Editing a minibinder against a DUF7448 domain-containing protein

The target was a DUF7448 domain-containing protein, or possibly one domain of it: MINYGTKEQLKEQLLYKRIIKWAGDCLELEDGTIVTIEESEQDCCASAGGEFKDVKLDAVITDVEFGELEVVEGDEDFGEYSMRNTVTLYHNQNPIAIADCEADAGNGGYYYSVCSLVIKNVHYKVVEA

The starting minibinder had this sequence: GDKLTEEEKQLGKEVFLLRIEILKKYGMSARELHDIILSHFSEEEQEVLKNNHKEFQKKIEENGGRKRKVFKQIMLPLLKKMKKILKELQ

The two are predicted to dock like this:
Amino acid sequence: MINYGTKEQLKEQLLYKRIIKWAGDCLELEDGTIVTIEESEQDCCASAGGEFKDVKLDAVITDVEFGELEVVEGDEDFGEYSMRNTVTLYHNQNPIAIADCEADAGNGGYYYSVCSLVIKNVHYKVVEA
Amino acid sequence: GDKLTEEEKQLGKEVFLLRIEILKKYGMSARELHDIILSHFSEEEQEVLKNNHKEFQKKIEENGGRKRKVFKQIMLPLLKKMKKILKELQ
């Protein structure tokens, strides 16, 4: 069973810490906290995932903001569509990391997947389809 | 040929958008909606949906890699039923 957390709990894990390392779908904060983008749930041929973009190391996280859900067209000849959303980490008004996440519903849009930020085995949903 | 008609493409898009609208409106998880949709299908249809990935890949190999043809045979009839179910949940 997946342990899903709240946006407030996510903020508690991230706020006022510096990002010291970055690799694709993973950030390390100054206190050793590891933040990953993971596929929390999937069924059949559906998939979810993402990566961190525009990461500025050694900046302190002062705010966390979820973006807006967006439909993304894939191969319409297979009914392939996904949802996209972002979580942006800020230093004051400057973005210092963007979790760019997608989740699709598989062949024909029948199935489901969930993309999350994961910290200490707690999953924070970013987008699902 | 193998290409979906515009009407068939519109069906797929419409089903996906209806799913998203329902997720937003009722605040349910994608898994919960999937389970609700599945419950409206017959036992045989549920088996197709549950095993779709394996059966879909097998059918593609049997049809010489013609993925669109297999999609039309298996998924399009189920999409029509899924649209009806989603409209009722709307």

All structures and binding outcomes described here were computed, not measured.

Trial 1. The edit F16Y was predicted to be harmful, so the starting design stayed. On the binder's first helix, F16 had nestled among the target's V71, Y81, S82, M83, A105 and A129. That largely nonpolar patch may have been a poor home for an added hydroxyl, but the tyrosine could not be placed reliably, which left the explanation uncertain.

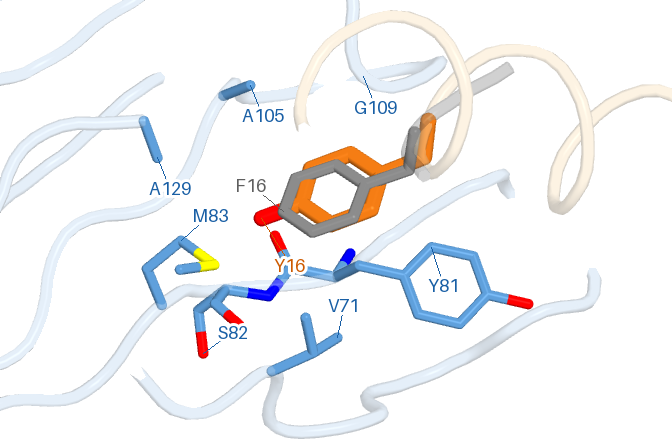
F16Y is shown with the old side chain gray, the new one orange and target residues blue, including V71, Y81, M83 and A105. Dashes in these pictures mark polar contacts in a single prediction; the discussion ignores those that don't recur across predictions.

Trial 2. L4M+L23R+V70A brought a predicted gain and became the best design so far. On helix 1, L23 had lacked a lasting partner, whereas arginine reached the target, hydrogen bonding to the E128 backbone and resting against A129. M4 lay against target D77 as leucine had, and position 70 made no consistent contact before or after. The arginine's reach was a plausible cause, but the three edits were not separated.

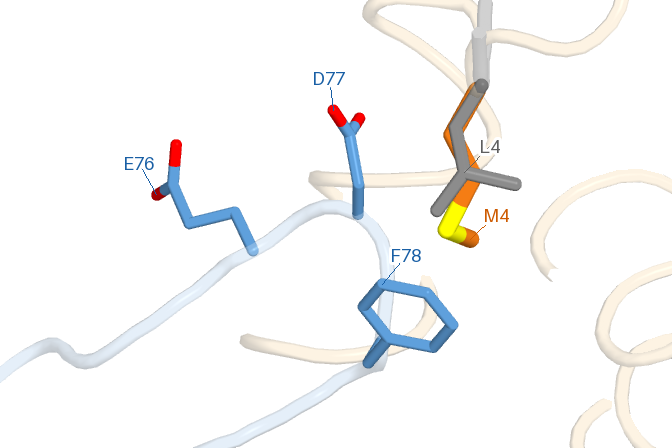
L4M is shown beside target residues E76, D77 and F78.

Trial 3. K9N+R31L+N52A was expected to hurt badly and was dropped. Position 9 gave up its packing against target E76. L31 still touched target Y112 but, being uncharged, lost the salt bridge to target E41. Alanine at 52 lost the contacts with target C44 and N107, keeping only a hydrogen bond from its own backbone to target Y111. Any of these losses could have contributed.

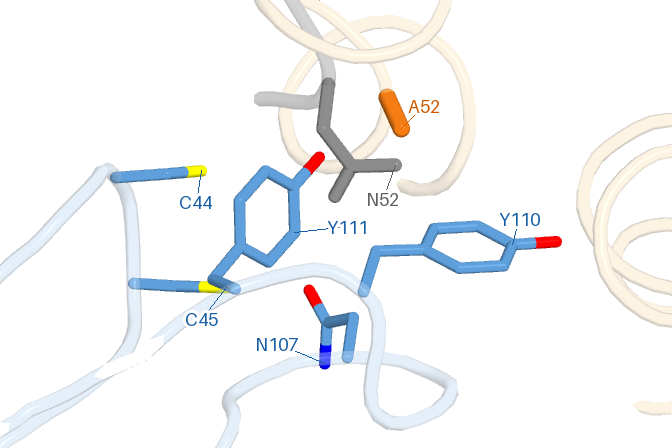
N52A is shown with target residues C44, C45, N107, Y110 and Y111.

Trial 4. N52Y gave a large predicted gain and was carried forward. On helix 3, asparagine had touched the target's C44 and Y111 and hydrogen bonded to N107 and Y111. Tyrosine kept the bond to N107 and spread its ring across C44, C45, N107 and Y111. These target loops seemed to reward a broad aromatic surface that could still offer a hydrogen bond.

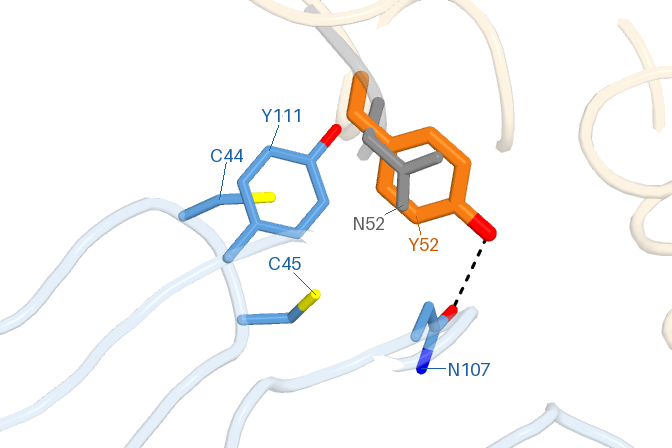
N52Y appears among target residues C44, C45, N107 and Y111.

Trial 5. R23N+H34Y+L49E was predicted to be very harmful and was set aside. The shorter N23 no longer reached target E128. Y34 kept a hydrogen bond to target D43 but lost histidine's bond to target Y110. E49 still contacted target Y110 and Y111, though it put a charge where leucine had offered a nonpolar surface. The damage could not be assigned to any one edit.

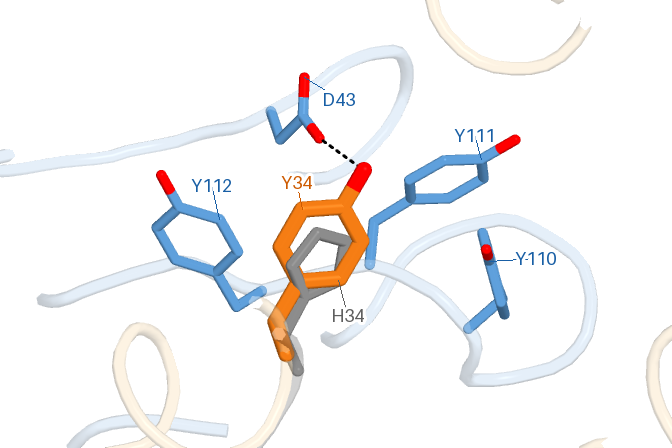
H34Y is shown with target residues D43, Y110, Y111 and Y112.

Trial 6. With M4Y came a large predicted loss, and methionine stayed. In the binder's opening loop, M4 had leaned on target D77 and hydrogen bonded to it through its own backbone. Tyrosine traded both contacts for one with target F78, while binder R68 lost its contact with that ring. The bulkier, stiffer side chain may have disturbed the fit around this target loop.

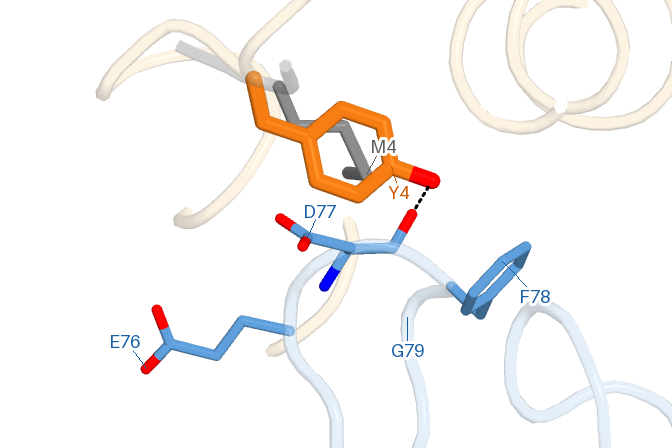
M4Y is shown near target residues E76, D77, F78 and G79.

Trial 7. L18M was predicted to be harmless but no improvement, and it was not kept. Neither side chain at this helix 1 position engaged the target consistently, so exchanging two nonpolar residues of similar size probably mattered little.

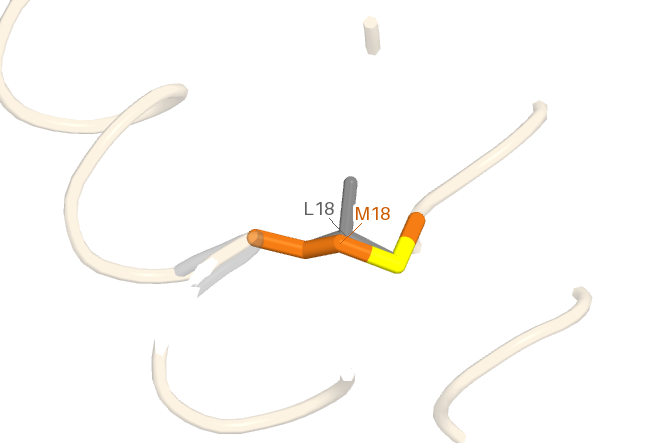
L18M is shown with no target residue close enough to be drawn.

Trial 8. K9N, now on its own, was expected to hurt, and lysine remained. From helix 1, K9 had lain against target E76 and made a hydrogen bond from its backbone to target Y81. Asparagine only grazed these residues and neighbouring D77. Lysine's length and positive charge probably suited this acidic loop better.

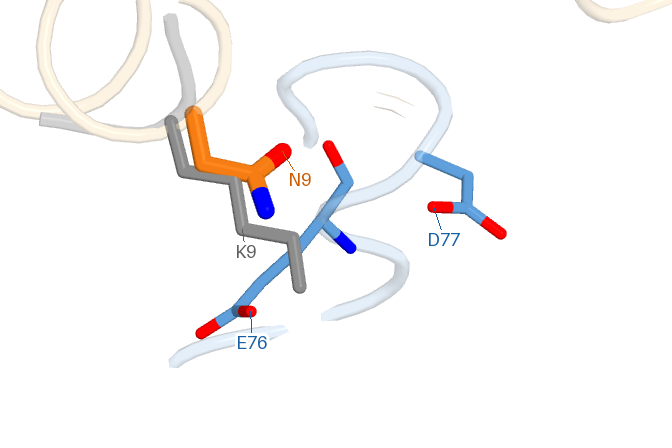
K9N appears beside target residues E76 and D77.

Trial 9. L79N produced a predicted loss and was discarded. On helix 4, both leucine and asparagine only brushed target G108, so the contacts did not explain the result. Asparagine's low preference for helices was one possible reason.

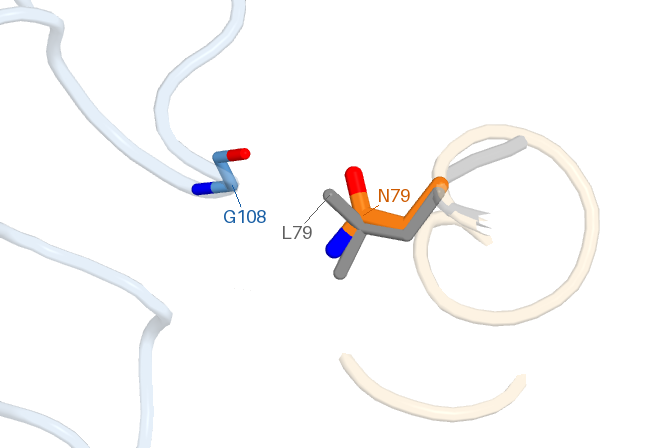
L79N is shown with target residue G108.

Trial 10. At the same position, L79R was predicted to be very harmful, leaving the best design so far unchanged. Where leucine had hardly met the target, arginine hydrogen bonded to the backbones of F78 and G108 and contacted Y110. Elsewhere, binder M4 and K9 lost their backbone hydrogen bonds to the target, and binder H34 shifted its bond with target Y110 to that residue's backbone. Making room for arginine may have cost more than its new bonds returned.

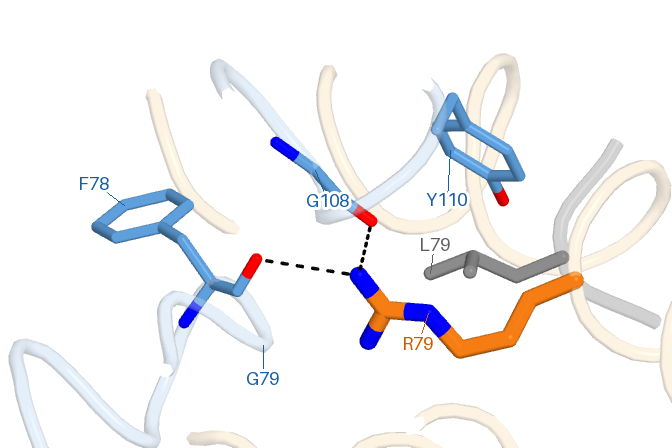
L79R is shown among target residues F78, G79, G108 and Y110.

Trial 11. F71W was expected to hurt severely and was not adopted. The phenylalanine on helix 4 had bridged two target loops, touching D77 and F78 in one and N107 and G108 in the other. Tryptophan kept F78 and G108 and added G79, but lost D77 and N107. The larger ring apparently fitted this junction less well.

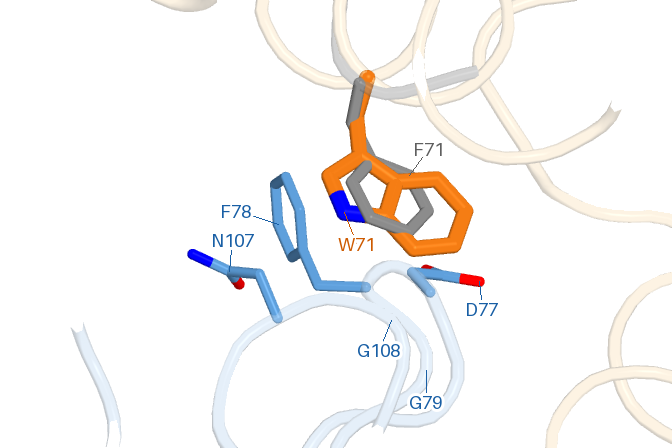
F71W appears with target residues D77, F78, G79, N107 and G108.

Trial 12. L38F was predicted to be helpful and joined the best design so far. On helix 2, leucine had rested against target Y110, which phenylalanine only skimmed, so direct contact did not explain the gain. Nearby binder H34 picked up a contact with target Y111, and the larger residue may have acted indirectly by adjusting how the helix sat.

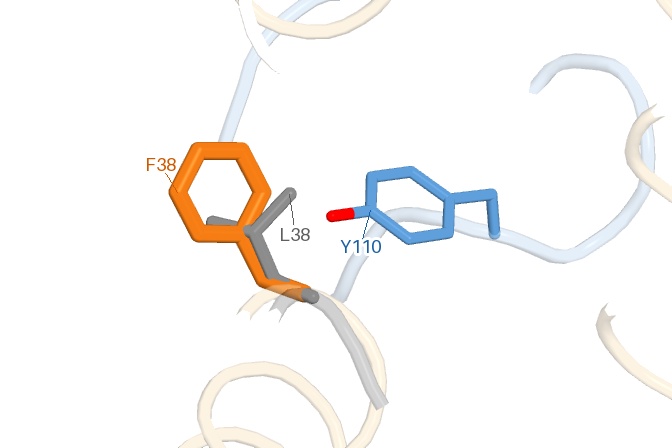
L38F is shown beside target residue Y110.

Trial 13. H34F led to a predicted loss, so histidine was retained. Both rings, projecting from helix 2, lay against the target's Y110, Y111 and Y112, but phenylalanine could not make histidine's hydrogen bond to Y110. This suggested that the site valued a well-placed polar atom as well as a flat ring.

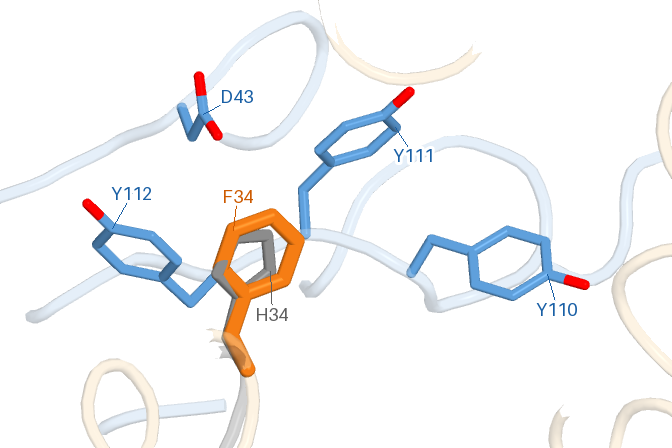
H34F appears with target residues D43, Y110, Y111 and Y112.

Trial 14. H53E+K67R was expected neither to help nor to hurt, and the pair was left behind. On helix 3, glutamate kept histidine's contact with target C44 but not with C45. On helix 4, arginine lay against target F78 just as lysine had. Both positions seemed tolerant, although opposing effects could have cancelled.

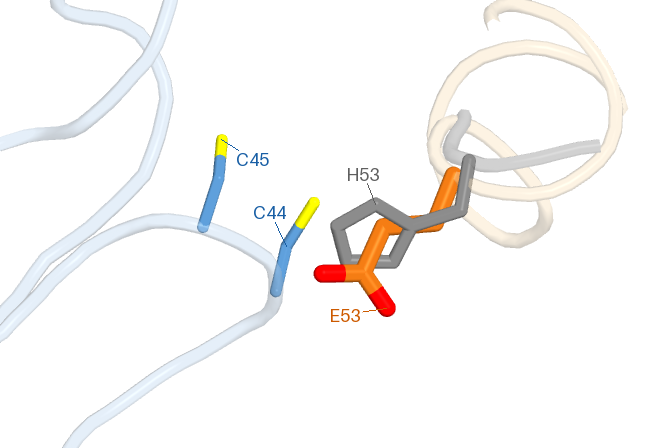
H53E is shown next to target residues C44 and C45.

Trial 15. For L17H+R23N+F71D the predicted loss was large, and none of the edits was kept. H17 preserved leucine's contact with target V71, but N23 again fell short of target E128. D71 lost all of phenylalanine's packing and brought a negative charge near the target's acidic D77 loop. The changes at 23 and 71 were both plausible causes, though neither was isolated.

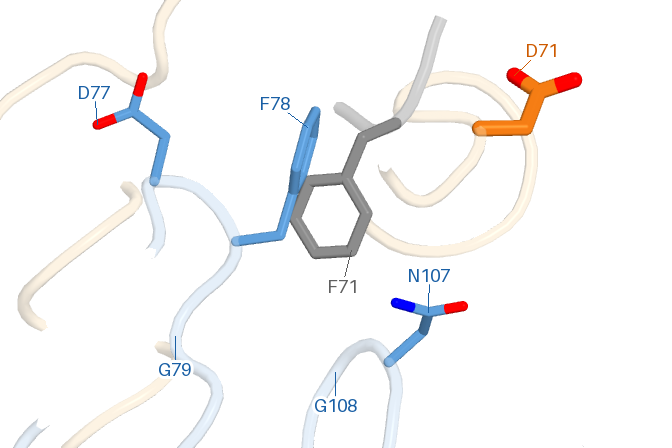
F71D is shown with target residues D77, F78, G79, N107 and G108.

Trial 16. F71L was predicted to be very harmful, and phenylalanine stayed. Leucine still touched the target's F78 and N107 but no longer D77 or G108, and binder K67 lost its contact with target F78. Taken with the tryptophan result, this implied that nonpolar character was not enough and that the size and shape of the phenyl ring mattered.

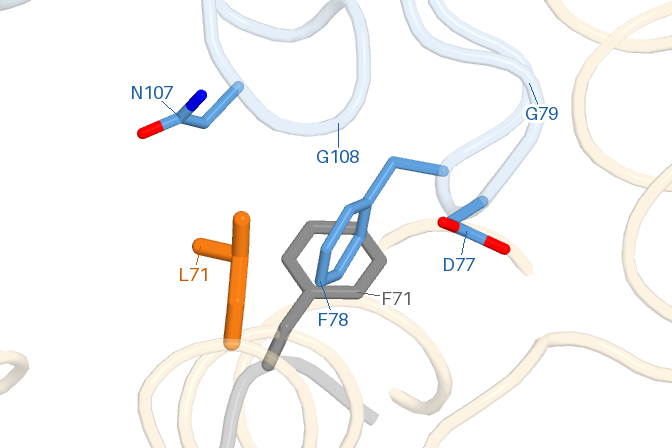
F71L appears among target residues D77, F78, G79, N107 and G108.

Trial 17. R19K+L79Q was expected to help and became the best design so far. From helix 1, arginine had hydrogen bonded to the target backbone at G109 and Y111; lysine kept both bonds and added one at Y110. Glutamine lay against target G108, as leucine by then did, and also hydrogen bonded to its backbone. Its length may have suited a spot that asparagine scarcely reached and arginine crowded, but the gain could have come from either edit or both.

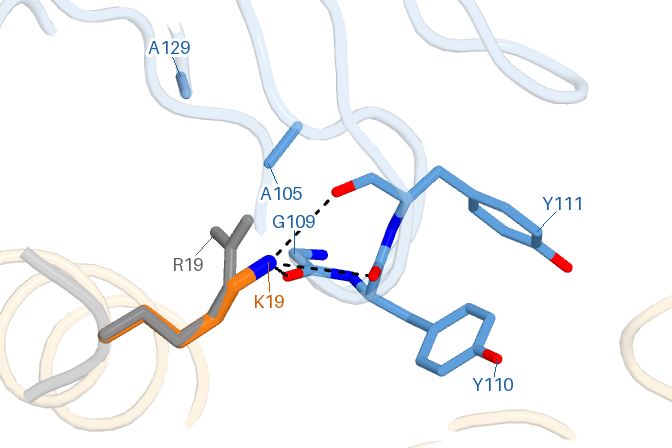
R19K is shown with target residues A105, G109, Y110, Y111 and A129.

Trial 18. Y52W was predicted to be harmless, with no clear gain, so tyrosine was kept. Tryptophan reproduced its packing against the target's C44, N107 and Y111 and its hydrogen bond to N107. This fitted a site that accepted either large aromatic side chain bearing a polar group.

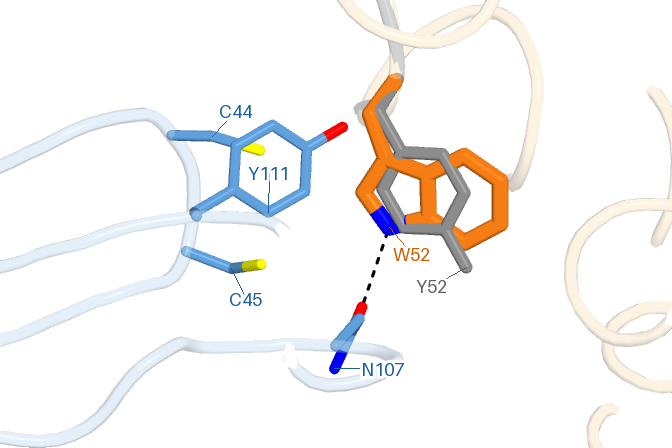
Y52W appears beside target residues C44, C45, N107 and Y111.

The best design overall came from trial 17. It carried L4M+R19K+L23R+L38F+N52Y+V70A+L79Q, had a confidently modelled interface and represented a large predicted gain over the start.

Its sequence was: GDKMTEEEKQLGKEVFLLKIEIRKKYGMSARELHDIIFSHFSEEEQEVLKNYHKEFQKKIEENGGRKRKAFKQIMLPLQKKMKKILKELQ

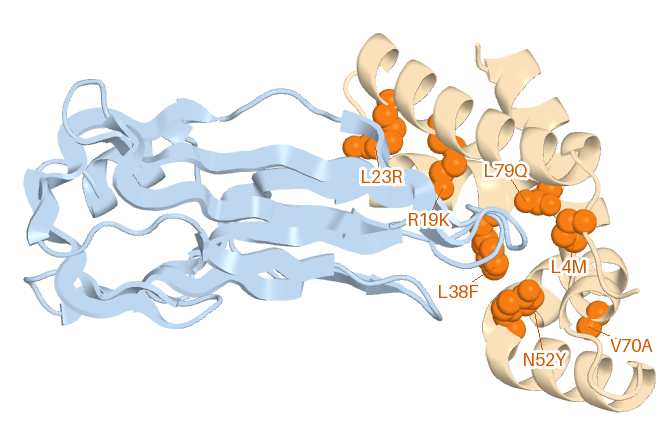
The whole final complex is shown with the target pale blue, the binder pale orange and the side chains that differ from the start as orange spheres.

Against this target, the predictions favored a binder with well-fitted rings at four positions. Binder position 16 did better with phenylalanine than tyrosine on the nonpolar patch around target V71 and M83. Position 71 also preferred phenylalanine, lodged between the target's F78 and N107 loops. Position 52 favored tyrosine or tryptophan, covering target C44 and Y111 while hydrogen bonding to N107, and N52Y was the only single edit with a large predicted gain. Position 34 favored histidine, which combined packing with hydrogen bonds around target D43 and Y110.

Around those rings, the favored design used long, flexible side chains. Binder K9, R23, R31 and R68 met the target's acidic E76, E128, E41 and D77, respectively, and binder M4 also rested on D77. Binder K19 and Q79 hydrogen bonded to the target backbone from G108 to Y111, while binder I37, F38, F41, L49 and M82 gave target Y110 nonpolar surroundings. Several of these residues were edited only in groups or not at all, so their individual worth remained less certain.

The predictions disfavored resizing the ring at binder position 71, removing the polar atoms at 34, replacing the lysine at 9 with a short neutral side chain, placing tyrosine at 4, and putting asparagine or arginine at 79. They favored side chains that fitted their own site without unsettling the wider interface, since extra hydrogen bonds alone did not ensure a predicted gain.